# Nanobody design against a LysR family protein from Cupriavidus

The target was a regulatory helix-turn-helix protein of the LysR family from Cupriavidus, possibly just one domain of it.

Target sequence: MDQLAAMQIFTNIVDRGGCVRASEALGIPKSVIFRSIILLESQLGARLICRTTRNVRLTEEGAYYYGMCKRILSAIAEADLSEGQNQA

Starting nanobody, numbered sequentially along the chain: EVQLVESGGGLVQPGGSLRLSCAASGFTIDVFNLAWFRQAPGKEREGVSGIQSLRGKTYYADSVKGRFTISSDNAKNTVYLQMNSLRPEDTAVYYCARSNDVTGDVLPESNYEYWGKGTLVTVSS

Structure prediction before any mutation:
Amino acid sequence: MDQLAAMQIFTNIVDRGGCVRASEALGIPKSVIFRSIILLESQLGARLICRTTRNVRLTEEGAYYYGMCKRILSAIAEADLSEGQNQA
Amino acid sequence: EVQLVESGGGLVQPGGSLRLSCAASGFTIDVFNLAWFRQAPGKEREGVSGIQSLRGKTYYADSVKGRFTISSDNAKNTVYLQMNSLRPEDTAVYYCARSNDVTGDVLPESNYEYWGKGTLVTVSS
Repeated sequence: MDQLAAMQIFTNIVDRGGCVRASEALGIPKSVIFRSIILLESQLGARLICRTTRNVRLTEEGAYYYGMCKRILSAIAEADLSEGQNQA
Repeated sequence: EVQLVESGGGLVQPGGSLRLSCAASGFTIDVFNLAWFRQAPGKEREGVSGIQSLRGKTYYADSVKGRFTISSDNAKNTVYLQMNSLRPEDTAVYYCARSNDVTGDVLPESNYEYWGKGTLVTVSS
């Protein structure tokens, strides 16, 4: 699984307030979003999201990982703006 | 382990001001919803003010709007409640609480899993 894509999916679930809203924002079916989170948690050896209710609920590991994902994604966005789109 | 420690309570005259602090340990305060609750003698505990930390949005019970201000200092891992224009009905034990929720309403007590032991605020002549 593309780890960058998984980070984007996870952060969108948190930022948008759920899998449905993340699905709409990313243009990705909900089934793919669910599978991606299951795979990500398996790869990390940790649960990130602890409930599937209307509210997004995070584990301690989930909160830590979210912070890291935001920093990584921000750094990538900054690098892209710095270099334009001339990288091959 | 998650811990929340309130401080700053005391005796104050009506019209006075007081600032409560909630020092957090075992987690950083930049993700989970955080709130202040209070319980007056013989009454149910009620939400006073809360923050959706990820969005920086603050919320207030109608009874304290315009008088109380919630804020946070991420560097000190501390949440504050500035209480101005205090009234006798503000007399209560004030509790700091954290939810595992990162979205949703911040004032319902049932959304909170971690609680401090409280700090007493008495507003009396």

The structures and binding effects here are all model predictions, and experiments might show something different.

## The three CDRs and their contacts

Trial 1 gave the starting binder tyrosine in place of Val31, histidine in place of Arg55 and threonine in place of Asp101. The predicted loss was large, and the complex could not be modelled reliably. Val31 (CDR1) had rested on the target's Ala63, Arg55 (CDR2) had hydrogen bonded to the target backbone at Val14 and Asp15, and Asp101 (CDR3) had formed a salt bridge with target Arg57. With all three loops disturbed, no single cause could be assigned.

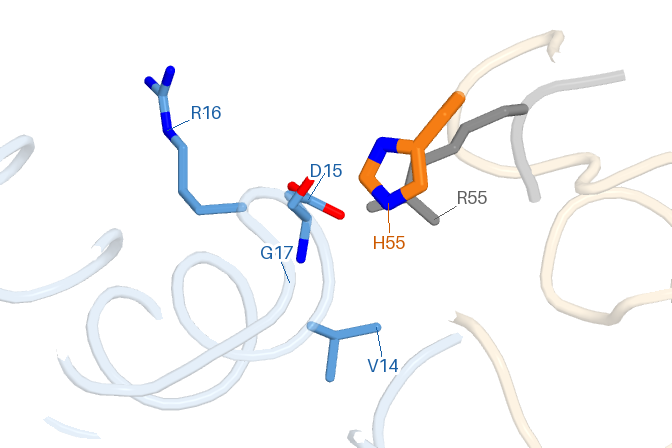
Histidine in place of binder Arg55 near target Val14, Asp15 and Arg16, with the old side chain gray, the new one orange and target residues blue. Throughout, dashed lines are the polar contacts of just the one model drawn; the text goes by what most predictions agree on, which may be fewer bonds.

Trial 2 used phenylalanine in place of Val31, isoleucine in place of Phe32 and histidine in place of Asn100. It scored far below the starting design and had no dependable placement. Phe32 had covered the target's Leu58, Glu60 and Ala63, while Asn100 had paired its backbone with target Leu58. Moving the aromatic ring along CDR1 may have spoiled the fit, although histidine could also have been responsible.

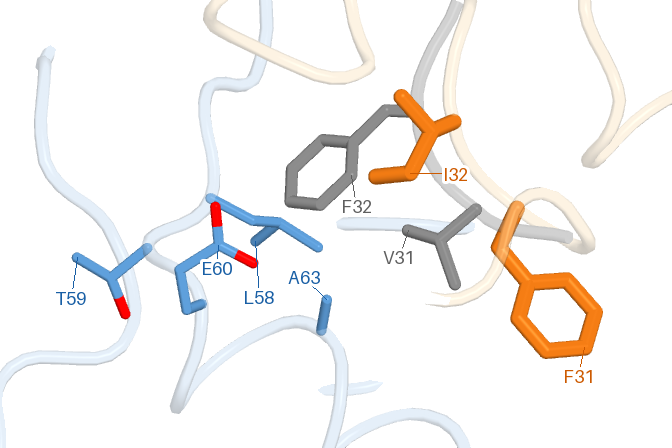
The replacements at binder positions 31 and 32, laid onto the earlier pose beside target Leu58, Glu60 and Ala63.

Trial 3 tested leucine in place of Asp101 and aspartate in place of Thr103, both in CDR3. Predicted binding was essentially unchanged. Leu101 gave up the salt bridge but lay along the target's Asn55 and Arg57. Asp103 traded threonine's hydrogen bond to the target's Val56 backbone for a salt bridge with target Arg21. Gains and losses may have cancelled, and the starting sequence remained the working design.

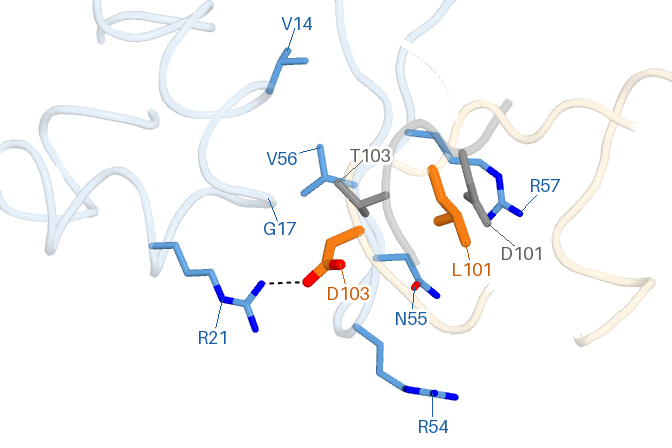
Leucine in place of binder Asp101 and aspartate in place of Thr103, with target Arg21, Asn55, Val56 and Arg57.

Trial 4 introduced valine in place of Leu54 in CDR2 and asparagine in place of Thr103. The pair was predicted to strengthen binding, and both entered the working design. Leu54 had leaned on the target's Tyr66, whereas the shorter valine met target Val14, which binder Val102 now touched too. Asn103 kept the hydrogen bond to the target's Val56 backbone and added one to that of Gly17. An amide can both donate and accept hydrogen bonds, which may suit this exposed backbone, but its effect was not separated from valine's.

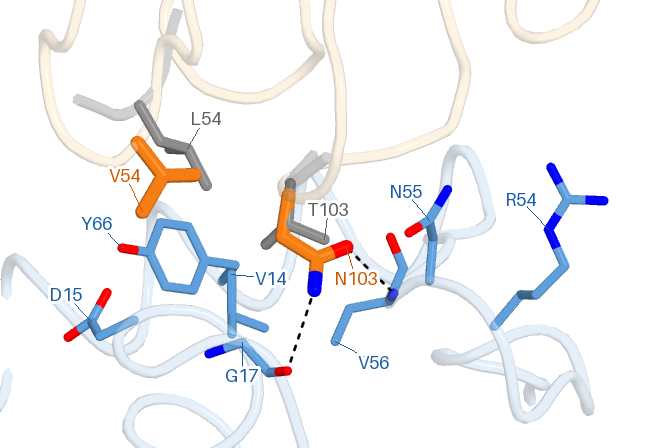
Asparagine in place of binder Thr103 and valine in place of Leu54, with target Val14, Gly17, Val56 and Tyr66.

## CDR3 along the target strand, and the neighboring loops

Trial 5 put leucine in place of each of Ser53, Asp101 and Val102. The set was expected to enhance affinity, and all three were carried forward. Leu102 kept its backbone pairing with the target's Val56 and its contact with target Val14, Val56 and Leu58, while also reaching Gly17. A larger hydrocarbon side chain plausibly filled this nonpolar patch better. Leu101 again lay along target Asn55 and Arg57, and Leu53 stayed clear of the target. Nearby, binder Asn103 shifted a hydrogen bond from the target's Gly17 backbone to that of Arg54, and binder Asn100 gained one to the Leu58 backbone.

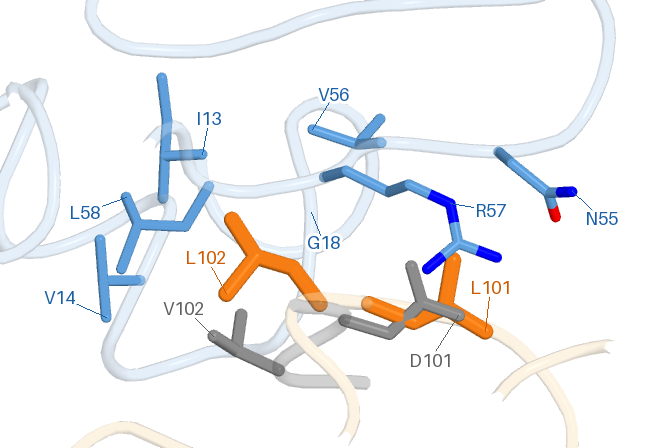
Leucine in place of binder Val102 and Asp101 near target Val14 and Asn55 through Leu58, with the old binder laid onto the new pose.

Trial 6 combined isoleucine in place of Asn100, glutamine in place of Asn103 and leucine in place of Asn111. This was expected to hurt badly, and the binder's position became uncertain. Asn100 had bonded to the target backbone at Leu58 and Asn103 at Arg54 and Val56, while the backbone of Asn111 had bonded to target Arg57. Isoleucine has no polar side chain and glutamine holds its amide farther out, so either could have broken this network.

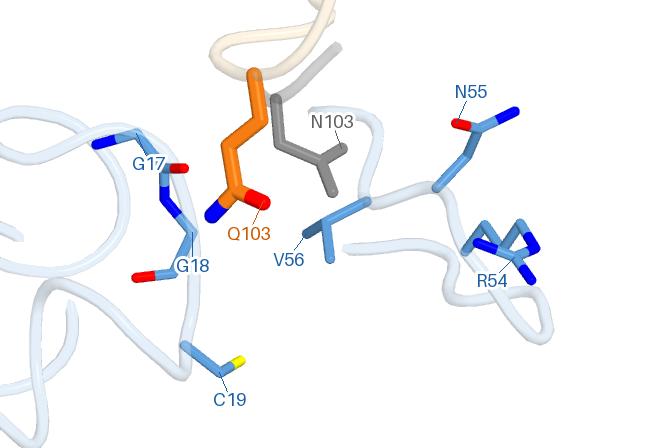
Glutamine in place of binder Asn103, laid onto the earlier pose near target Gly17, Arg54, Asn55 and Val56.

Trial 7 tried glutamine in place of Arg55 and aspartate in place of Leu102. Binding was predicted to weaken sharply, with no trustworthy complex. In the working design, Arg55 lay against the target's Arg16 and close to Arg21, so removing its charge could have eased repulsion. Aspartate, however, would have put a charge among target Val14, Val56 and Leu58, a probable though unisolated cost.

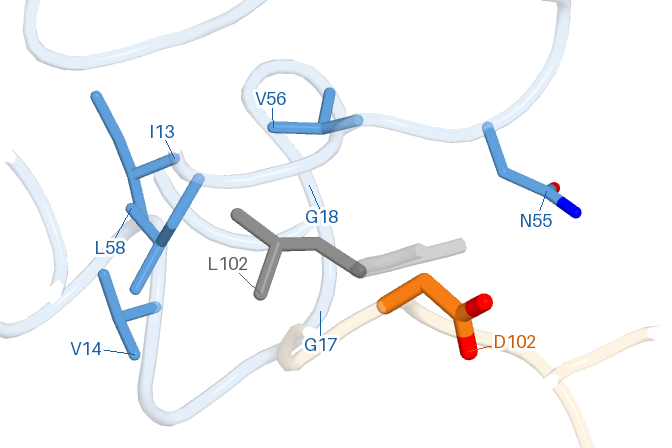
Aspartate in place of binder Leu102, with target Val14, Gly17, Val56 and Leu58.

Trial 8 brought glycine in place of Gln52, valine in place of Leu102 and serine in place of Asn103. The variant scored far below the working design. Val102 still touched the nonpolar patch and even reached target Ile13 and Arg57. Ser103 paired with target Val56 through its backbone, but asparagine's side-chain bonds were gone. Their loss may have mattered, as may extra CDR2 flexibility from glycine, which made no lasting contact.

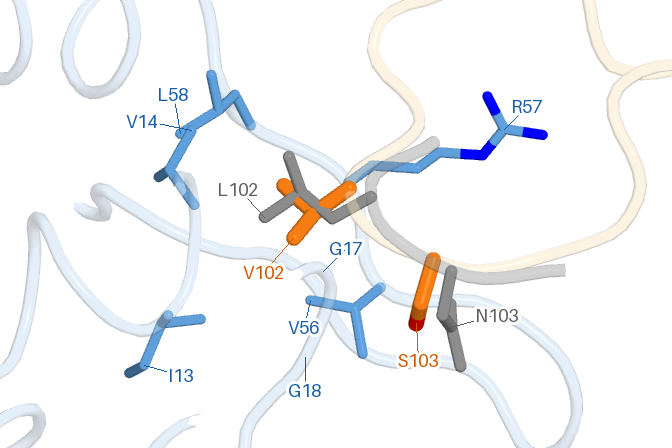
Valine in place of binder Leu102 and serine in place of Asn103, with target Ile13, Val14 and Val56 through Leu58.

Trial 9 placed proline in place of Glu109 and aspartate in place of Glu113, late in CDR3. It scored about level with the working design and was not kept. Position 109 was away from the target throughout. The shorter Asp113 lost the salt bridge to target Arg57, and binder Asn111 lost its backbone bond to that arginine. Binder Asn100 took up a hydrogen bond to it instead, perhaps compensating.

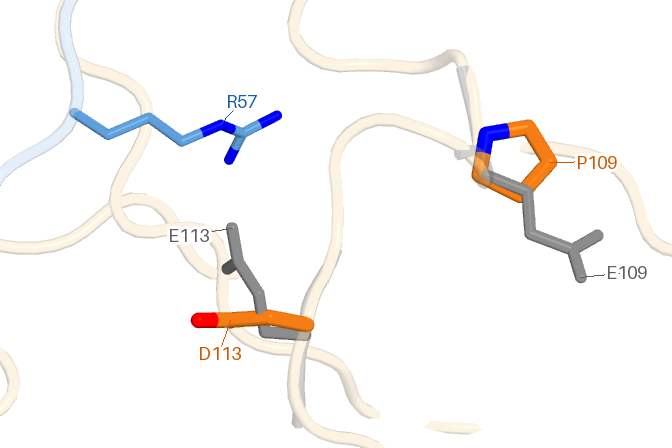
Aspartate in place of binder Glu113 and proline in place of Glu109, with target Arg57.

Trial 10 had valine in place of Asn100, tyrosine in place of Leu101 and glutamine in place of Asn103. A large predicted loss followed, and no binding mode was well supported. As in trial 6, both asparagines that bonded to the target backbone were replaced. That was a plausible shared cause, although a bulky ring beside target Asn55 and Arg57 may have contributed.

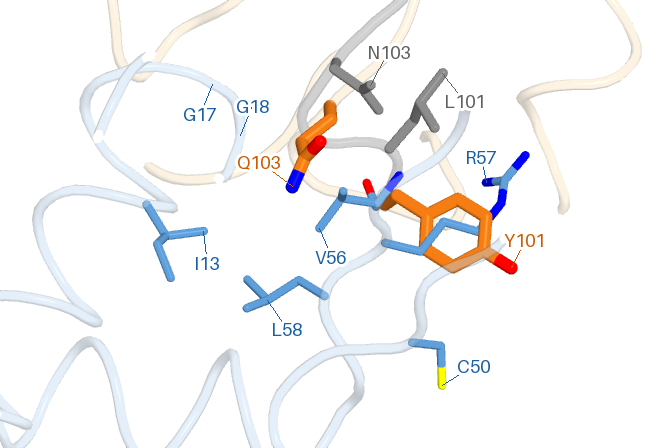
Glutamine in place of binder Asn103 and tyrosine in place of Leu101, laid onto the earlier pose near target Gly17 and Val56 through Leu58.

## The edges of the interface and the CDR3 core

Trial 11 used methionine in place of both Leu34 in CDR1 and Tyr112 in CDR3. The pair was expected to reduce affinity. Neither position held a contact with the target before or after, so the contacts did not explain the result.

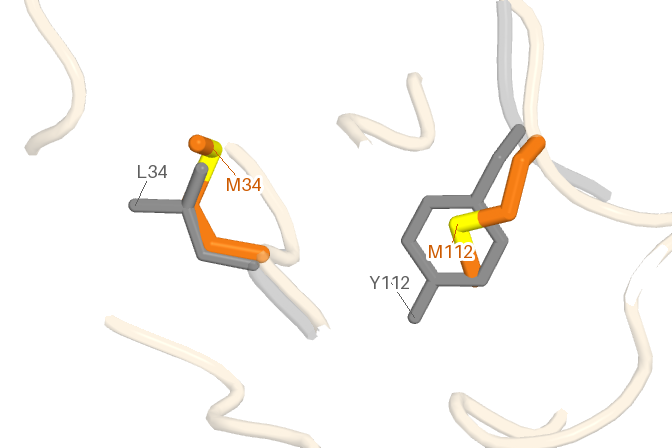
Methionine in place of binder Leu34 and Tyr112, with no target residue close enough to be drawn.

Trial 12 tested valine in place of Phe32 and glycine in place of Arg55. These were predicted to weaken binding greatly, and the docking became unreliable. Phe32 had rested on the target's Ala63 and Arg55 against target Arg16. Shrinking both probably removed support from CDR1 and CDR2, outweighing any relief from taking a positive charge away from target Arg21.

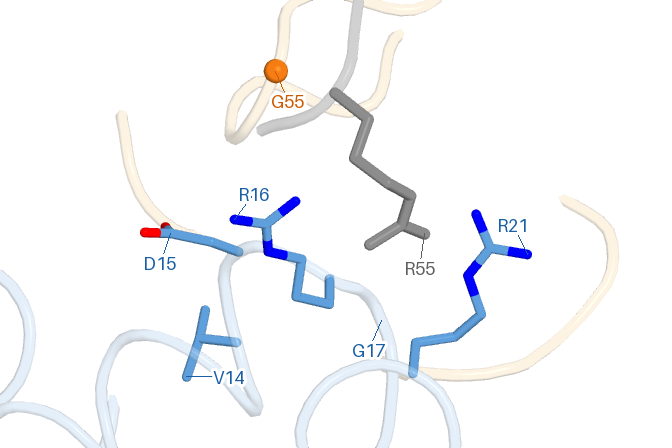
Glycine in place of binder Arg55, with target Val14, Asp15, Arg16 and Arg21.

Trial 13 introduced lysine in place of Val54 and glutamine in place of Leu101. The result scored far below the working design. Lys54 left the target's Val14 but formed a salt bridge with Asp15 and a hydrogen bond with Tyr66. Gln101 kept leucine's neighbors and added a hydrogen bond to target Asn55. Surface polar bonds compete with water and may not have repaid the lost nonpolar contact, but the contacts alone did not account for so large a drop.

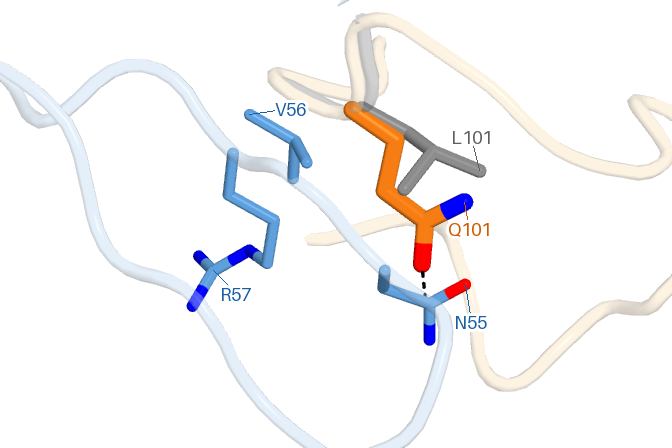
Glutamine in place of binder Leu101, with target Asn55, Val56 and Arg57.

Trial 14 paired serine in place of Asn100 with proline in place of Leu101. The predicted loss was large, and the binder found no convincing position. Serine may have been too short to reproduce asparagine's side-chain bond to the target's Leu58 backbone. Proline restricts the main chain and could have distorted the stretch of CDR3 that paired with the target strand.

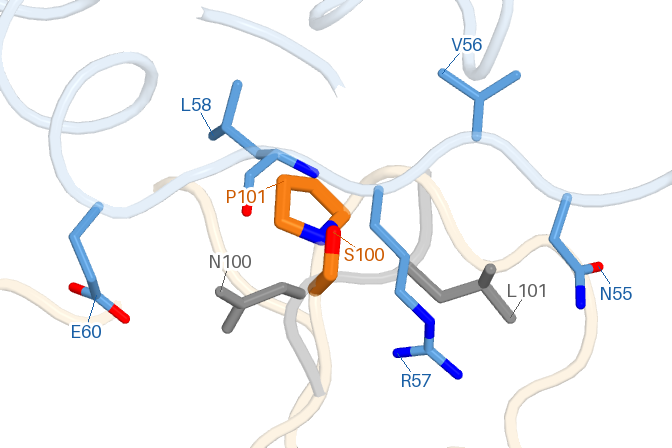
Serine in place of binder Asn100 and proline in place of Leu101, laid onto the earlier pose beside target Asn55 through Leu58.

Trial 15 changed the same positions, with aspartate in place of Asn100 and valine in place of Leu101. It was expected to hurt, though less severely. Asp100 retained the backbone pairing with target Leu58 but lost the side-chain bond, consistent with a carboxylate being unable to donate a hydrogen. Val101 still touched target Asn55 and Arg57, while binder Asn111 lost its bond to that arginine.

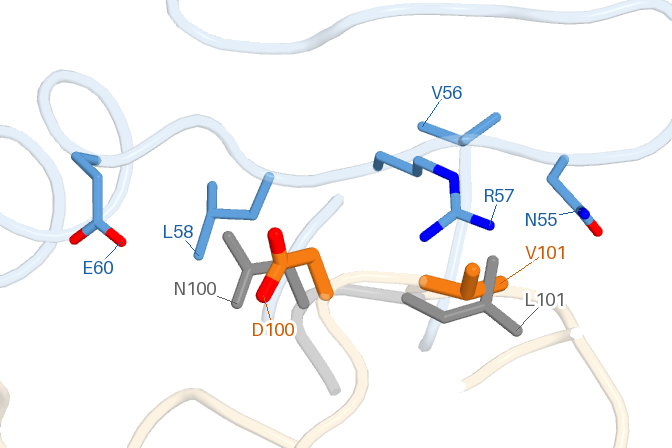
Aspartate in place of binder Asn100 and valine in place of Leu101, with target Asn55 through Leu58 and Glu60.

Trial 16 combined aspartate in place of Leu101, isoleucine in place of Leu102 and aspartate in place of Pro108. Affinity was expected to fall steeply, and the modelled complex was uncertain. Aspartate at 101 had been compatible with the starting pose, so it was unlikely to be the whole explanation. Isoleucine's different branching may have fitted poorly between target Val14 and Leu58, or losing Pro108, which lay off the target, may have loosened CDR3.

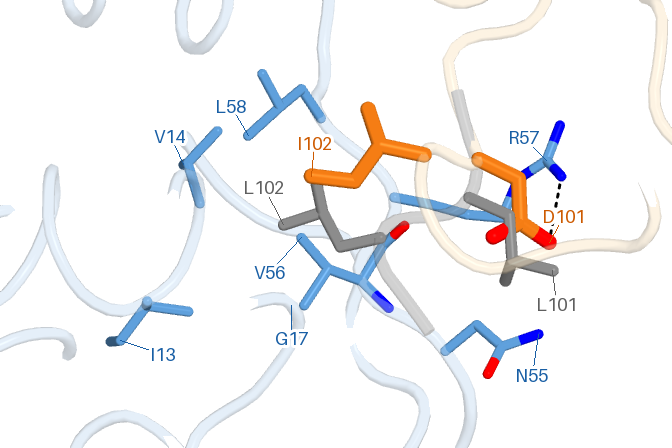
Isoleucine in place of binder Leu102 and aspartate in place of Leu101, with target Val14 and Asn55 through Leu58.

## The base of CDR3 and CDR1

Trial 17 took methionine in place of Tyr112 and aspartate in place of Glu113. The combination brought a predicted gain, and both joined the working design. Neither new residue settled against the target. As in trial 9, the salt bridge to target Arg57 disappeared and binder Asn100 engaged that arginine, but this time binder Asn111 kept its bond too, which may have made the difference. Each replacement had appeared earlier with another partner and no gain, so neither could be credited alone.

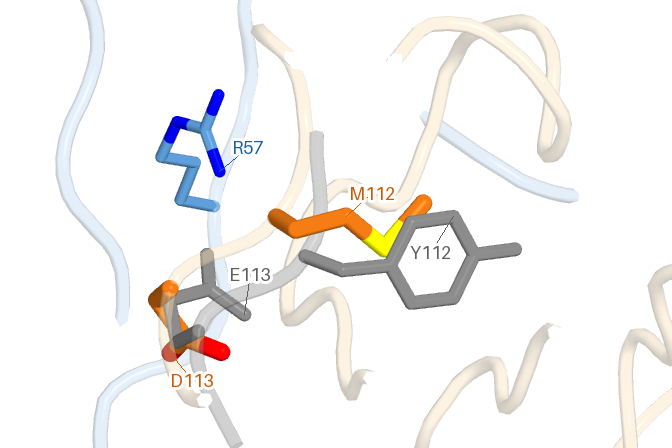
Aspartate in place of binder Glu113 and methionine in place of Tyr112, with target Arg57.

Trial 18 tried isoleucine in place of Phe32 and tryptophan in place of Ser110. It scored far below the updated working design. Ile32 lost the ring's contact with target Ala63, and Trp110 did not keep even serine's glancing contact with target Arg57. Together with trials 2 and 12, this suggested that position 32 needed a ring's reach, although it was never changed alone.

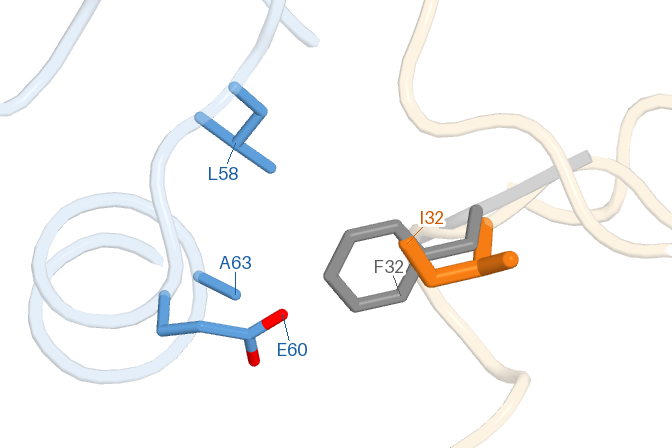
Isoleucine in place of binder Phe32, with target Leu58, Glu60 and Ala63.

Trial 19 used valine in place of Phe27, threonine in place of Val31 and alanine in place of Leu101. The set was predicted to weaken binding substantially. Thr31 stayed on the target's Ala63 and Tyr66 but left Leu58, which binder Phe32 picked up. Ala101 only grazed target Asn55 through Arg57, and position 27 remained marginal to target Glu60. Reduced nonpolar coverage at 31 and 101 was a plausible cause, as was altered support for CDR1 from the smaller Val27.

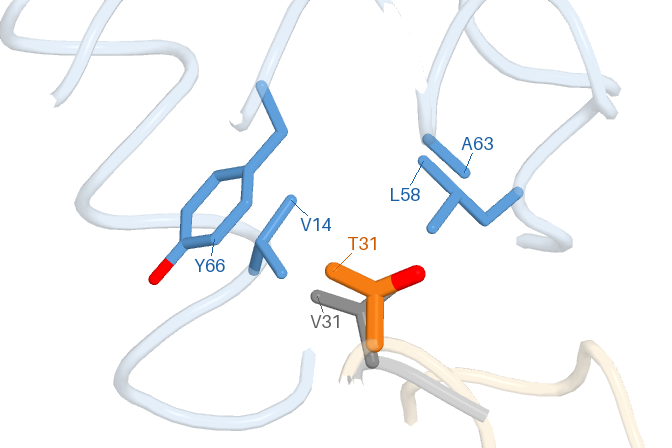
Threonine in place of binder Val31, with target Val14, Leu58, Ala63 and Tyr66.

## The complex as a whole

The best design was that of trial 17. It differed from the start by Leu53, Val54, Leu101, Leu102, Asn103, Met112 and Asp113. It scored far above the starting nanobody, and its predicted interface was moderately confident.

Final sequence: EVQLVESGGGLVQPGGSLRLSCAASGFTIDVFNLAWFRQAPGKEREGVSGIQLVRGKTYYADSVKGRFTISSDNAKNTVYLQMNSLRPEDTAVYYCARSNLLNGDVLPESNMDYWGKGTLVTVSS

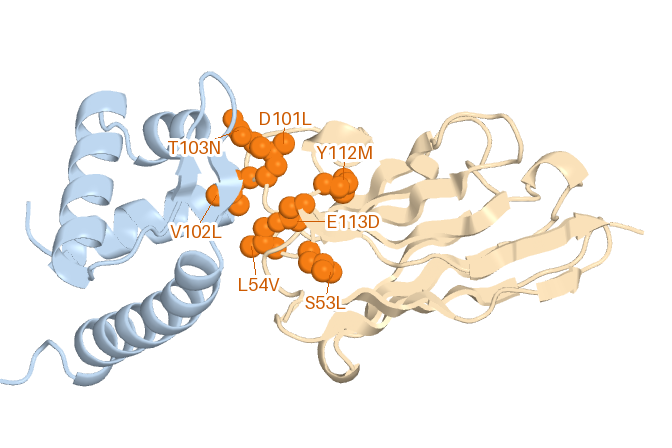
The final complex, with the target pale blue, the binder pale orange and side chains that differ from the start as orange spheres.

The predictions favored a binder whose CDR3 residues 100 to 103 ran along the target's Val56 to Leu58 strand, pairing backbone with backbone. Asparagine was preferred at 100 and 103, where its short amide could bond to the target backbone and, at 100, to target Arg57. Between them, leucine suited 101, alongside target Asn55 and Arg57, and 102, on the nonpolar patch of target Val14, Val56 and Leu58.

Around that core, the favored design kept a small nonpolar residue at 31 against target Leu58, Ala63 and Tyr66, and an aromatic ring at 32 over Ala63. It also retained the salt bridge from binder Arg98 to target Glu60, which no trial tested, and the backbone bond from binder Asn111 to target Arg57.

The predictions disfavored variants that put a charge at 102, proline or alanine at 101, or a smaller side chain at 32, or that gave up either core asparagine. Variants lacking binder Arg55 also did poorly, despite its closeness to target Arg21. Adding salt bridges was no dependable route to stronger predicted binding, and the working design twice improved while giving one up. Since every trial changed several residues, these preferences remained inferences from combinations.